# Designing an antibody against a BsuPI-related protein

How does an antibody grip a surface where oily side chains lie among charged and polar ones? That is the problem posed by this site on a BsuPI-related putative proteinase inhibitor from Petroclostridium. Its strands and loops display valine, leucine and isoleucine alongside lysine, aspartate and serine. Covering nonpolar groups is generally favorable, while taking water away from polar ones has a cost.

Target sequence: MHVPKKYIKMTDLGAKPQYDAAMMEEGLYESLILNNYQFRRNSLLKILLVKVNLGCKEAELHYNTGQRYEFVIKDRMNTEKWKWSVGKEFVPIDESLALEVGKSKVYSALWRIPKDSEPGIYMLEGWNTAEQLKDKKLKVRFNVIP

Starting antibody Fv: VH: EVQLVESGGGLIQPGGSLRLSCAASGFTFSYFLMSWVRQAPGKGLEWVSVILLDGRAYYADSVKGRFTISRDNSKNTLYLQMNSLRAEDTAVYYCARMRILPGLDVWGQGTTVTVSS VL: DIQLTQSPSFLSASVGDRVTITCRASQGVSYFLAWYQQKPGKAPKLLIYAVDFLQSGVPSRFSGSGSGTEFTLTISSLQPEDFATYYCLHNYLESTFGLGTKVEIK

Co-folded model of the target and the binder:
Amino acid sequence: MHVPKKYIKMTDLGAKPQYDAAMMEEGLYESLILNNYQFRRNSLLKILLVKVNLGCKEAELHYNTGQRYEFVIKDRMNTEKWKWSVGKEFVPIDESLALEVGKSKVYSALWRIPKDSEPGIYMLEGWNTAEQLKDKKLKVRFNVIP
Amino acid sequence: EVQLVESGGGLIQPGGSLRLSCAASGFTFSYFLMSWVRQAPGKGLEWVSVILLDGRAYYADSVKGRFTISRDNSKNTLYLQMNSLRAEDTAVYYCARMRILPGLDVWGQGTTVTVSS
Amino acid sequence: DIQLTQSPSFLSASVGDRVTITCRASQGVSYFLAWYQQKPGKAPKLLIYAVDFLQSGVPSRFSGSGSGTEFTLTISSLQPEDFATYYCLHNYLESTFGLGTKVEIK
Repeated sequence: MHVPKKYIKMTDLGAKPQYDAAMMEEGLYESLILNNYQFRRNSLLKILLVKVNLGCKEAELHYNTGQRYEFVIKDRMNTEKWKWSVGKEFVPIDESLALEVGKSKVYSALWRIPKDSEPGIYMLEGWNTAEQLKDKKLKVRFNVIP
Repeated sequence: EVQLVESGGGLIQPGGSLRLSCAASGFTFSYFLMSWVRQAPGKGLEWVSVILLDGRAYYADSVKGRFTISRDNSKNTLYLQMNSLRAEDTAVYYCARMRILPGLDVWGQGTTVTVSS
Repeated sequence: DIQLTQSPSFLSASVGDRVTITCRASQGVSYFLAWYQQKPGKAPKLLIYAVDFLQSGVPSRFSGSGSGTEFTLTISSLQPEDFATYYCLHNYLESTFGLGTKVEIK
């Protein structure tokens, strides 16, 4: 069985606006998805991070804490406007989790865009916190309008 | 513009074979899963097959062993080889672009296959 | 194998009505549930994916909801162009369509 080994950024994929990014490495498919590409201030932004084992063997993912995923939103000046984990606590326990062939994990979060947000382009970054994946961040741009 | 254009449909006798093609444009074909979906006259949609990025494929039970999905990424083309055709294979066959989410987001116009004596 | 049961199979409604269509899965489908609209002679059109995510270009009168095994497509105020057949889809590695719900003019 052949499994693609290349990292693929789905945001490069065509003429239509893309509300998501995806990558696949060693049979693990990950996708970061927003519910829109344009939002008014004070509206609700919904995020999904999807991980699917499309490979030929079980994936073992090692975590140093109870945290499984992270989301960060930055403005066009690269200033962090939101980080999902802020104000949350995670057990400090190492754990390895198996993701069997054909199985998935889906993580979600909501962010209410602040009423005083500057209009313009923002970047959502999302990633799985497993040691194998923490440096493989997905990025999706979106626009905030008044 | 993202487009999918099916071709290769026609009239064929039971037991015959037919090969459908789907030409893709406006996106990086090799980054997407691809599916075939069919619709018999007056009936609902029926998923037929999907091909993964690594070439593995899944099939509906109604077509296993008779149909083969394949792709040629250098030509941006998806194929469906249909063998041992039966009357119940009569349908419009749609090509669709796929990711696990959002699913089947872009569809072709369909090509008609009629299996009749 | 996952089976999807749509209800009703047929619905008669007037312009301006709130319309609700239900899809029940034989087992949990997580976020892998989508809704499609199809008009005669045309390819299906994606409306809603991931249960409640609105596809680009789809009017905001369409919405999705549900979790686990029960899912709903809602049209808040039916328009003349919304008379069509609607399908739910469980879309994963293998996929399954519901049998469809035809929405007609009362």

All structures here are computer models, and all outcomes are predictions drawn from them, not measurements. HC and LC mark the antibody's heavy and light chains, and residues are numbered sequentially along each chain rather than by an antibody scheme. Each candidate makes one change to the best design so far, usually in a binding loop (CDR), and the change is carried forward only if it ranks better.

## CDR-L2 and the heavy-chain loops

What does LC D52→Q do in CDR-L2? The candidate ranks worse than the starting design. The aspartate forms a salt bridge with target K46, whereas neutral glutamine only grazes that lysine. Losing the charge pair is the likely cost.

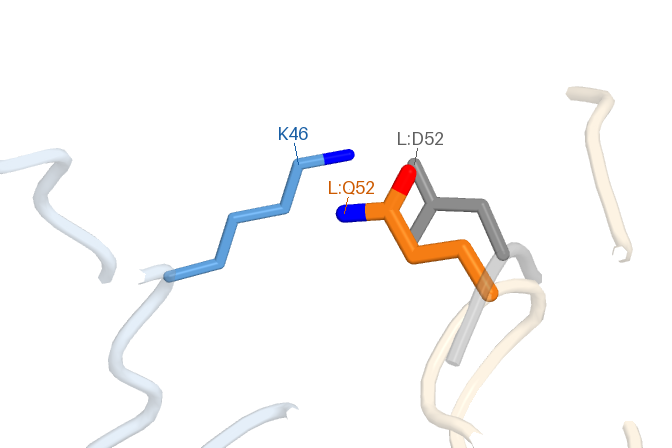
LC D52→Q is shown with target K46, with the old side chain in gray, the new one in orange and the target residue in blue. Only one of the repeated predictions is pictured each time, with dashes for its possible hydrogen bonds; the text follows the consensus of the predictions, so the two can differ.

How does LC F53→W fare, one position along? It is predicted to weaken binding. Phenylalanine lies against target I33, L34, N35, K46 and L48. Tryptophan reaches target I47 but leaves I33 and L34, the antibody shifts, and the LC D52 salt bridge breaks. The larger ring appears to fit this patch less well.

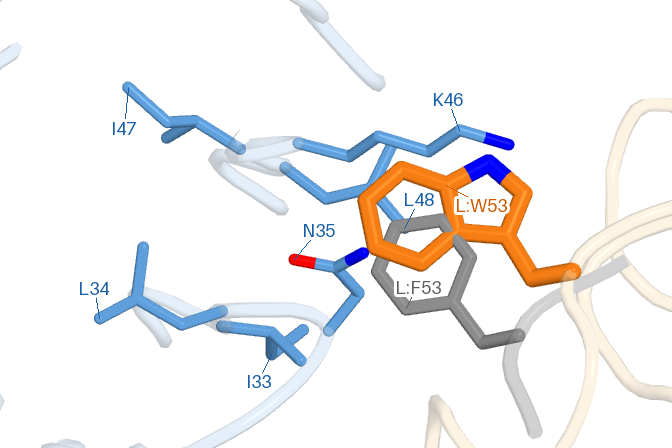
LC F53→W is shown among target I33, L34, N35, K46, I47 and L48.

What follows from HC R56→F in CDR-H2? The ranking stays about the same, so arginine remains. Its hydrogen bonds to the backbone of target L54 and G55 give way to a ring contact with target H2, which also gains a hydrogen bond from HC D54. The gains may simply offset the losses.

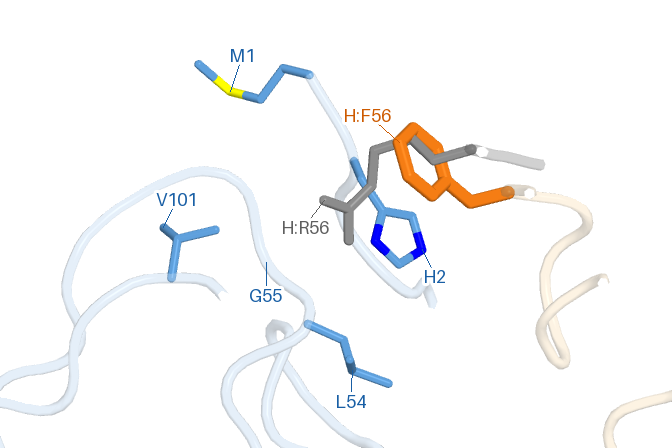
HC R56→F appears with target H2, L54 and G55.

What about HC P102→M in CDR-H3? Predicted affinity increases, and this becomes the best design so far. Proline scarcely reaches target D20, while methionine rests against both D20 and I33. The longer, flexible side chain probably fills unused space, outweighing the contacts lost between HC Y31 and target I8 and between LC Y92 and target G102.

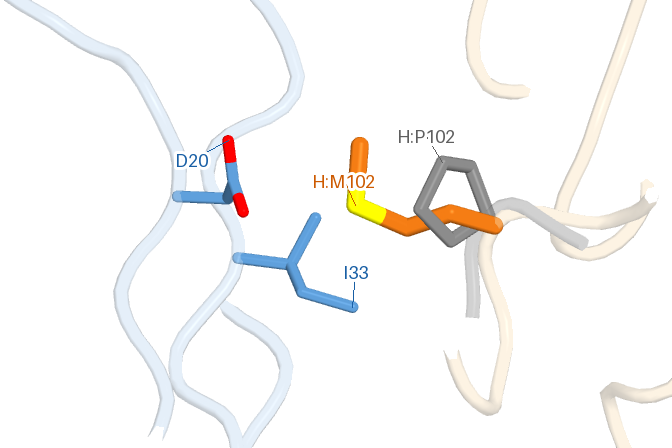
HC P102→M is drawn beside target D20 and I33.

## The light chain over the target's strands

How does the design respond to LC F53→Q? It ranks far worse than the best design so far. The modeling yields no reliable placement of the antibody, so there are no new contacts to interpret. Flexible, polar glutamine is presumably a poor substitute for a ring that covers target I33, L34 and L48.

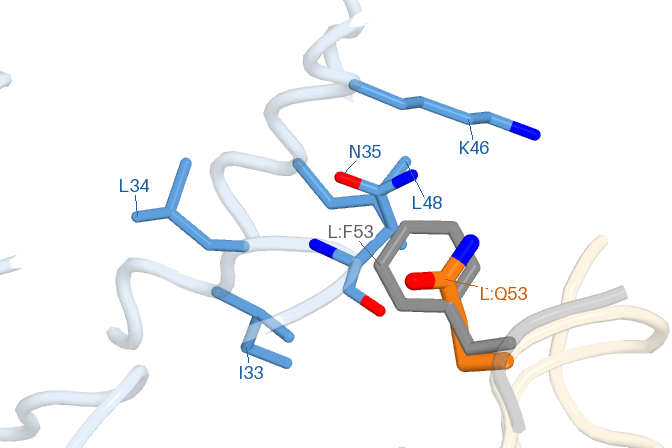
LC F53→Q is shown with target I33, L34, N35, K46 and L48.

What does LC F53→W do with HC M102 in place? It is again expected to hurt. This time tryptophan keeps all of phenylalanine's partners and adds target I47, so the contacts do not explain the result. Crowding is one possibility, and touching more residues need not mean a better fit.

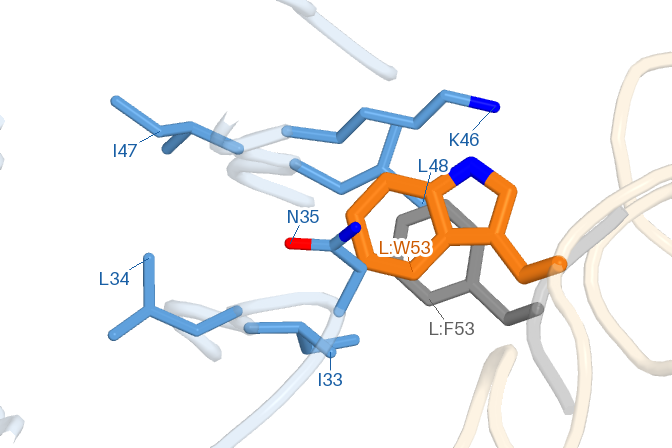
LC F53→W appears alongside target I33, L34, N35, K46, I47 and L48.

Where does LC S30→I, in CDR-L1, leave the design? The candidate ranks worse. Serine just brushes target V106, and isoleucine finds no lasting partner. So small a difference in contacts explains little, though the change may leave an oily group exposed or disturb the loop.

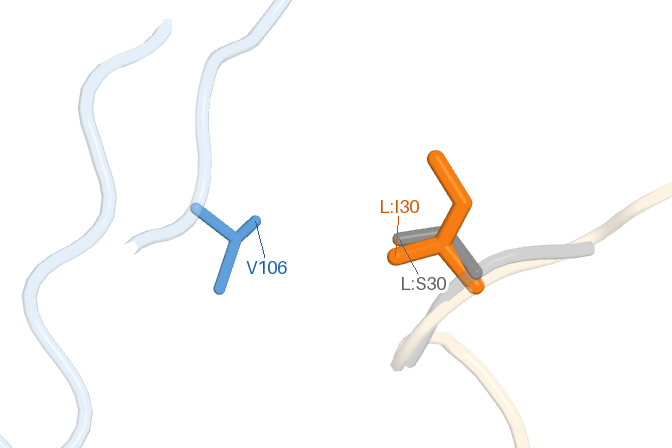
LC S30→I is drawn with target V106.

What is the effect of LC Y49→W in the framework? Predicted affinity is essentially unchanged, and tyrosine stays. It skims target Y19, I33 and L34, whereas tryptophan settles against I33 alone. Firmer contact at this one spot seems to add little.

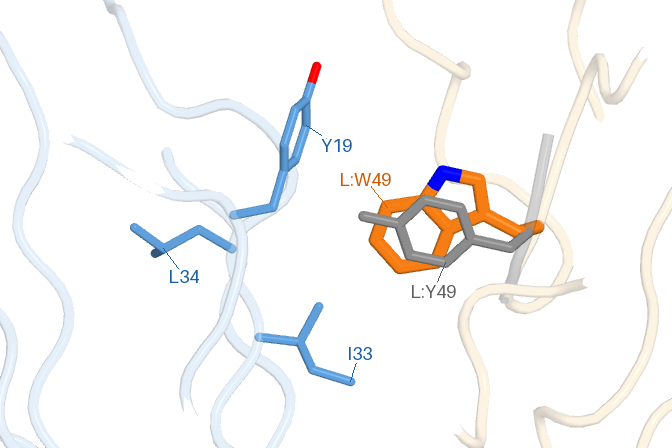
LC Y49→W is shown near target Y19, I33 and L34.

## The heavy chain across the strands and the N-terminal loop

How does HC L101→M play out in CDR-H3? It is predicted to strengthen binding and joins HC M102 in the best design so far. Methionine keeps leucine's contacts with target I33 and V50 and extends to V106, while the backbone of HC I100 gains a hydrogen bond to target Y29. An unbranched chain may follow this nonpolar surface more closely than leucine can.

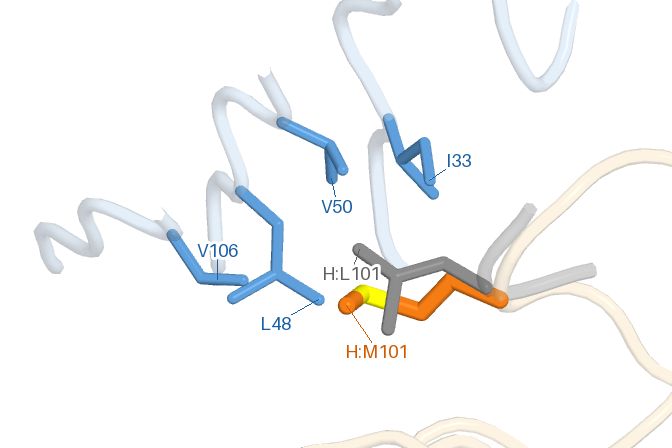
HC L101→M appears among target I33, L48, V50 and V106.

What happens with HC Y31→N in CDR-H1? Predicted affinity decreases sharply. In the best design so far, tyrosine lies along target K9, M10, T11 and D12 and hydrogen-bonds to D12. Asparagine touches target I8 and M10 and bonds to the K9 backbone, but gives up T11 and D12. HC L53 also loses target M10, and LC F32 loses target V106. The broad ring probably supports this target loop in a way that a small amide cannot.

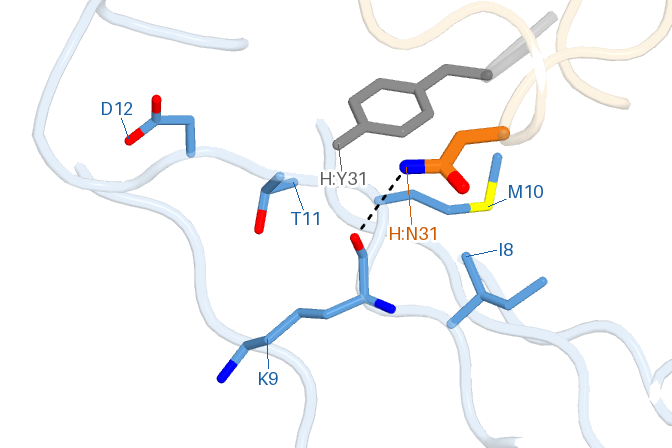
HC Y31→N is shown with target I8, K9, M10, T11 and D12.

How does HC L53→F, in CDR-H2, compare? It ranks about level, so leucine is retained. Both side chains meet target M10, but phenylalanine exchanges I8 for M24 and Y29. Hydrogen bonds from HC Y31 to target D12 and from HC I100 to target Y29 disappear, perhaps canceling any benefit of the ring.

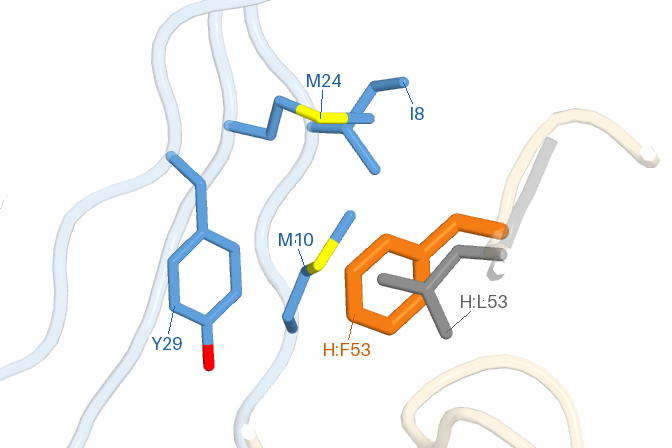
HC L53→F is drawn with target I8, M10, M24 and Y29.

What comes of HC I100→P in CDR-H3? The change is predicted to diminish binding. Proline still touches target Y29 and V52, but the backbone hydrogen bond to Y29 is gone, as are HC Y31's contact with target T11 and its bond to D12. Proline lacks a backbone NH and restricts loop shape. Since the previous candidate loses the same hydrogen bonds at no clear cost, that restriction may matter more.

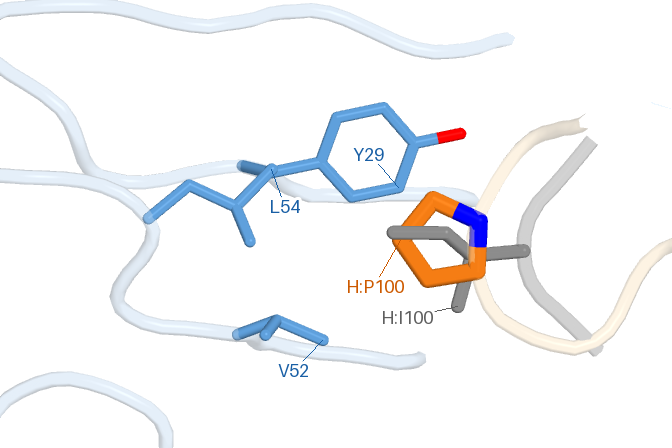
HC I100→P appears beside target Y29, V52 and L54.

## Aromatic and charged positions in the light-chain loops

What does LC F32→H bring to CDR-L1? The candidate ranks worse. Phenylalanine covers target S104 and V106, whereas histidine offers only a hydrogen bond to S104, and HC Y31 loses its bond to target D12. A polar contact that must compete with water seems a poor exchange for covering the valine.

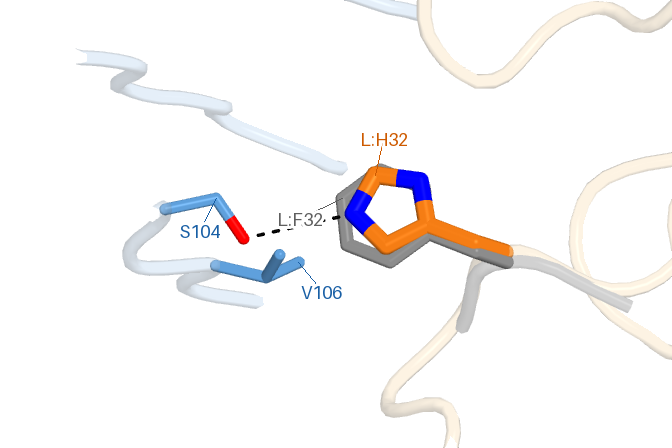
LC F32→H is shown with target S104 and V106.

How does LC D52→I fare in CDR-L2? It is expected to hurt binding greatly. Isoleucine leans on target K46 but cannot pair with its charge. HC Y31 also parts from target D12, and new contacts from LC Y49 and LC S56 to target Y19 do not compensate. Together with the glutamine result, this suggests that the negative charge matters more than simply touching the lysine.

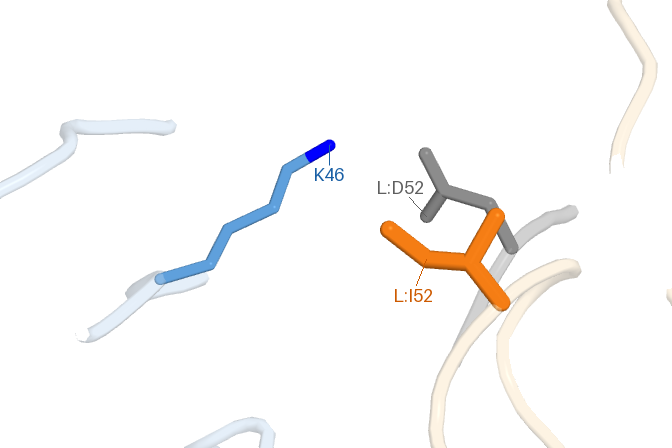
LC D52→I is drawn next to target K46.

What follows from LC Y92→D in CDR-L3? Predicted affinity decreases. Tyrosine rests on target V52 and S104 and hydrogen-bonds to the G102 backbone. Aspartate holds no stable contact, the antibody shifts, and HC Y31 loses much of its hold on the target loop. The short, charged side chain apparently supplies neither the reach nor the surface of the ring.

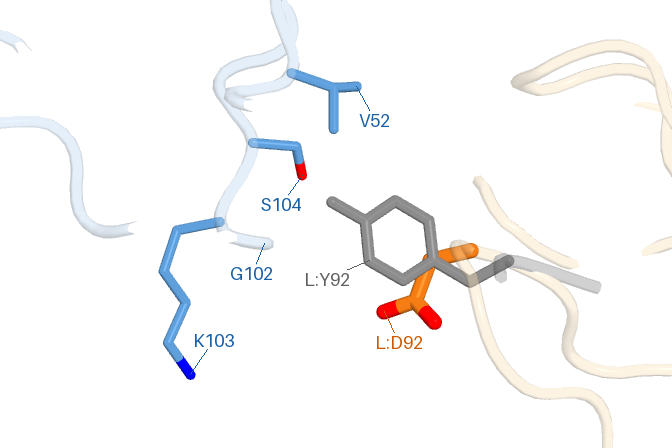
LC Y92→D appears with target V52, G102, K103 and S104.

## The CDR-H2 side of the interface

What is the effect of HC R56→V? The ranking hardly moves, and arginine stays. It lies against target L54 and bonds to its backbone, while valine has no consistent partner. As phenylalanine is also tolerated here, the arginine's contacts probably contribute little overall.

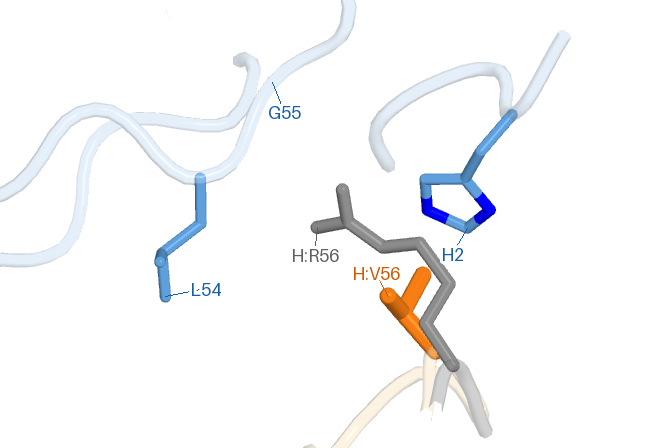
HC R56→V is shown with target H2, L54 and G55.

How does the design respond to HC D54→Q? Predicted binding is much the same, so the change is not kept. Glutamine firms up aspartate's faint contact with target M24, and HC R56 gains a bond to the target G55 backbone. However, HC Y31 loses target T11 and D12, which may even things out.

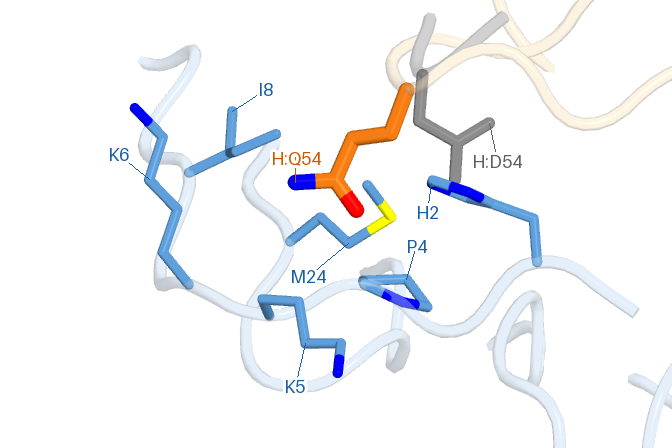
HC D54→Q is drawn with target H2, P4, K5, K6, I8 and M24.

## The whole interface

The best design overall carries HC P102→M and HC L101→M. It ranks far better than the starting design, and its interface is modeled with confidence.

Final sequence: VH: EVQLVESGGGLIQPGGSLRLSCAASGFTFSYFLMSWVRQAPGKGLEWVSVILLDGRAYYADSVKGRFTISRDNSKNTLYLQMNSLRAEDTAVYYCARMRIMMGLDVWGQGTTVTVSS VL: DIQLTQSPSFLSASVGDRVTITCRASQGVSYFLAWYQQKPGKAPKLLIYAVDFLQSGVPSRFSGSGSGTEFTLTISSLQPEDFATYYCLHNYLESTFGLGTKVEIK

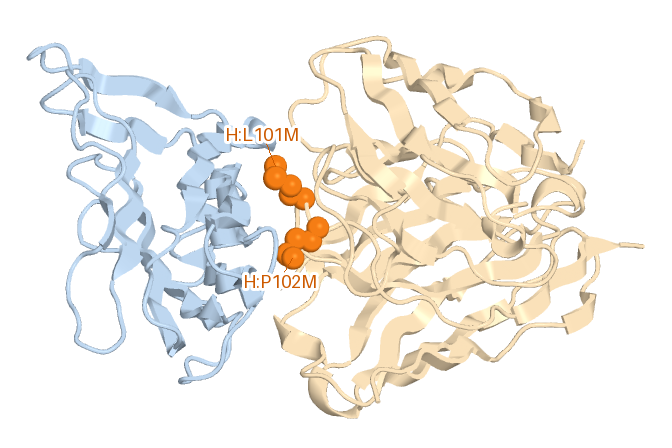
The whole final complex shows the target in pale blue, the antibody in pale orange, and the changed side chains HC M101 and HC M102 as orange spheres.

The predictions favor long, flexible, nonpolar side chains in CDR-H3, with HC M101 over target I33, V50 and V106, and HC M102 against target D20 and I33. They also favor a negative charge at LC D52, opposite target K46. Aromatic rings appear to carry much of the rest: LC F53 on the patch around target I33 and L48, HC Y31 along target K9 to D12, LC F32 over target V106, and LC Y92 on target V52 and S104.

HC L53, HC D54, HC R56 and LC Y49 tolerate the replacements tried, without predicted gain. The predictions argue against removing the charge at LC D52, trading the key rings for smaller polar groups, enlarging LC F53 to tryptophan, or placing proline at HC I100 or isoleucine at LC S30.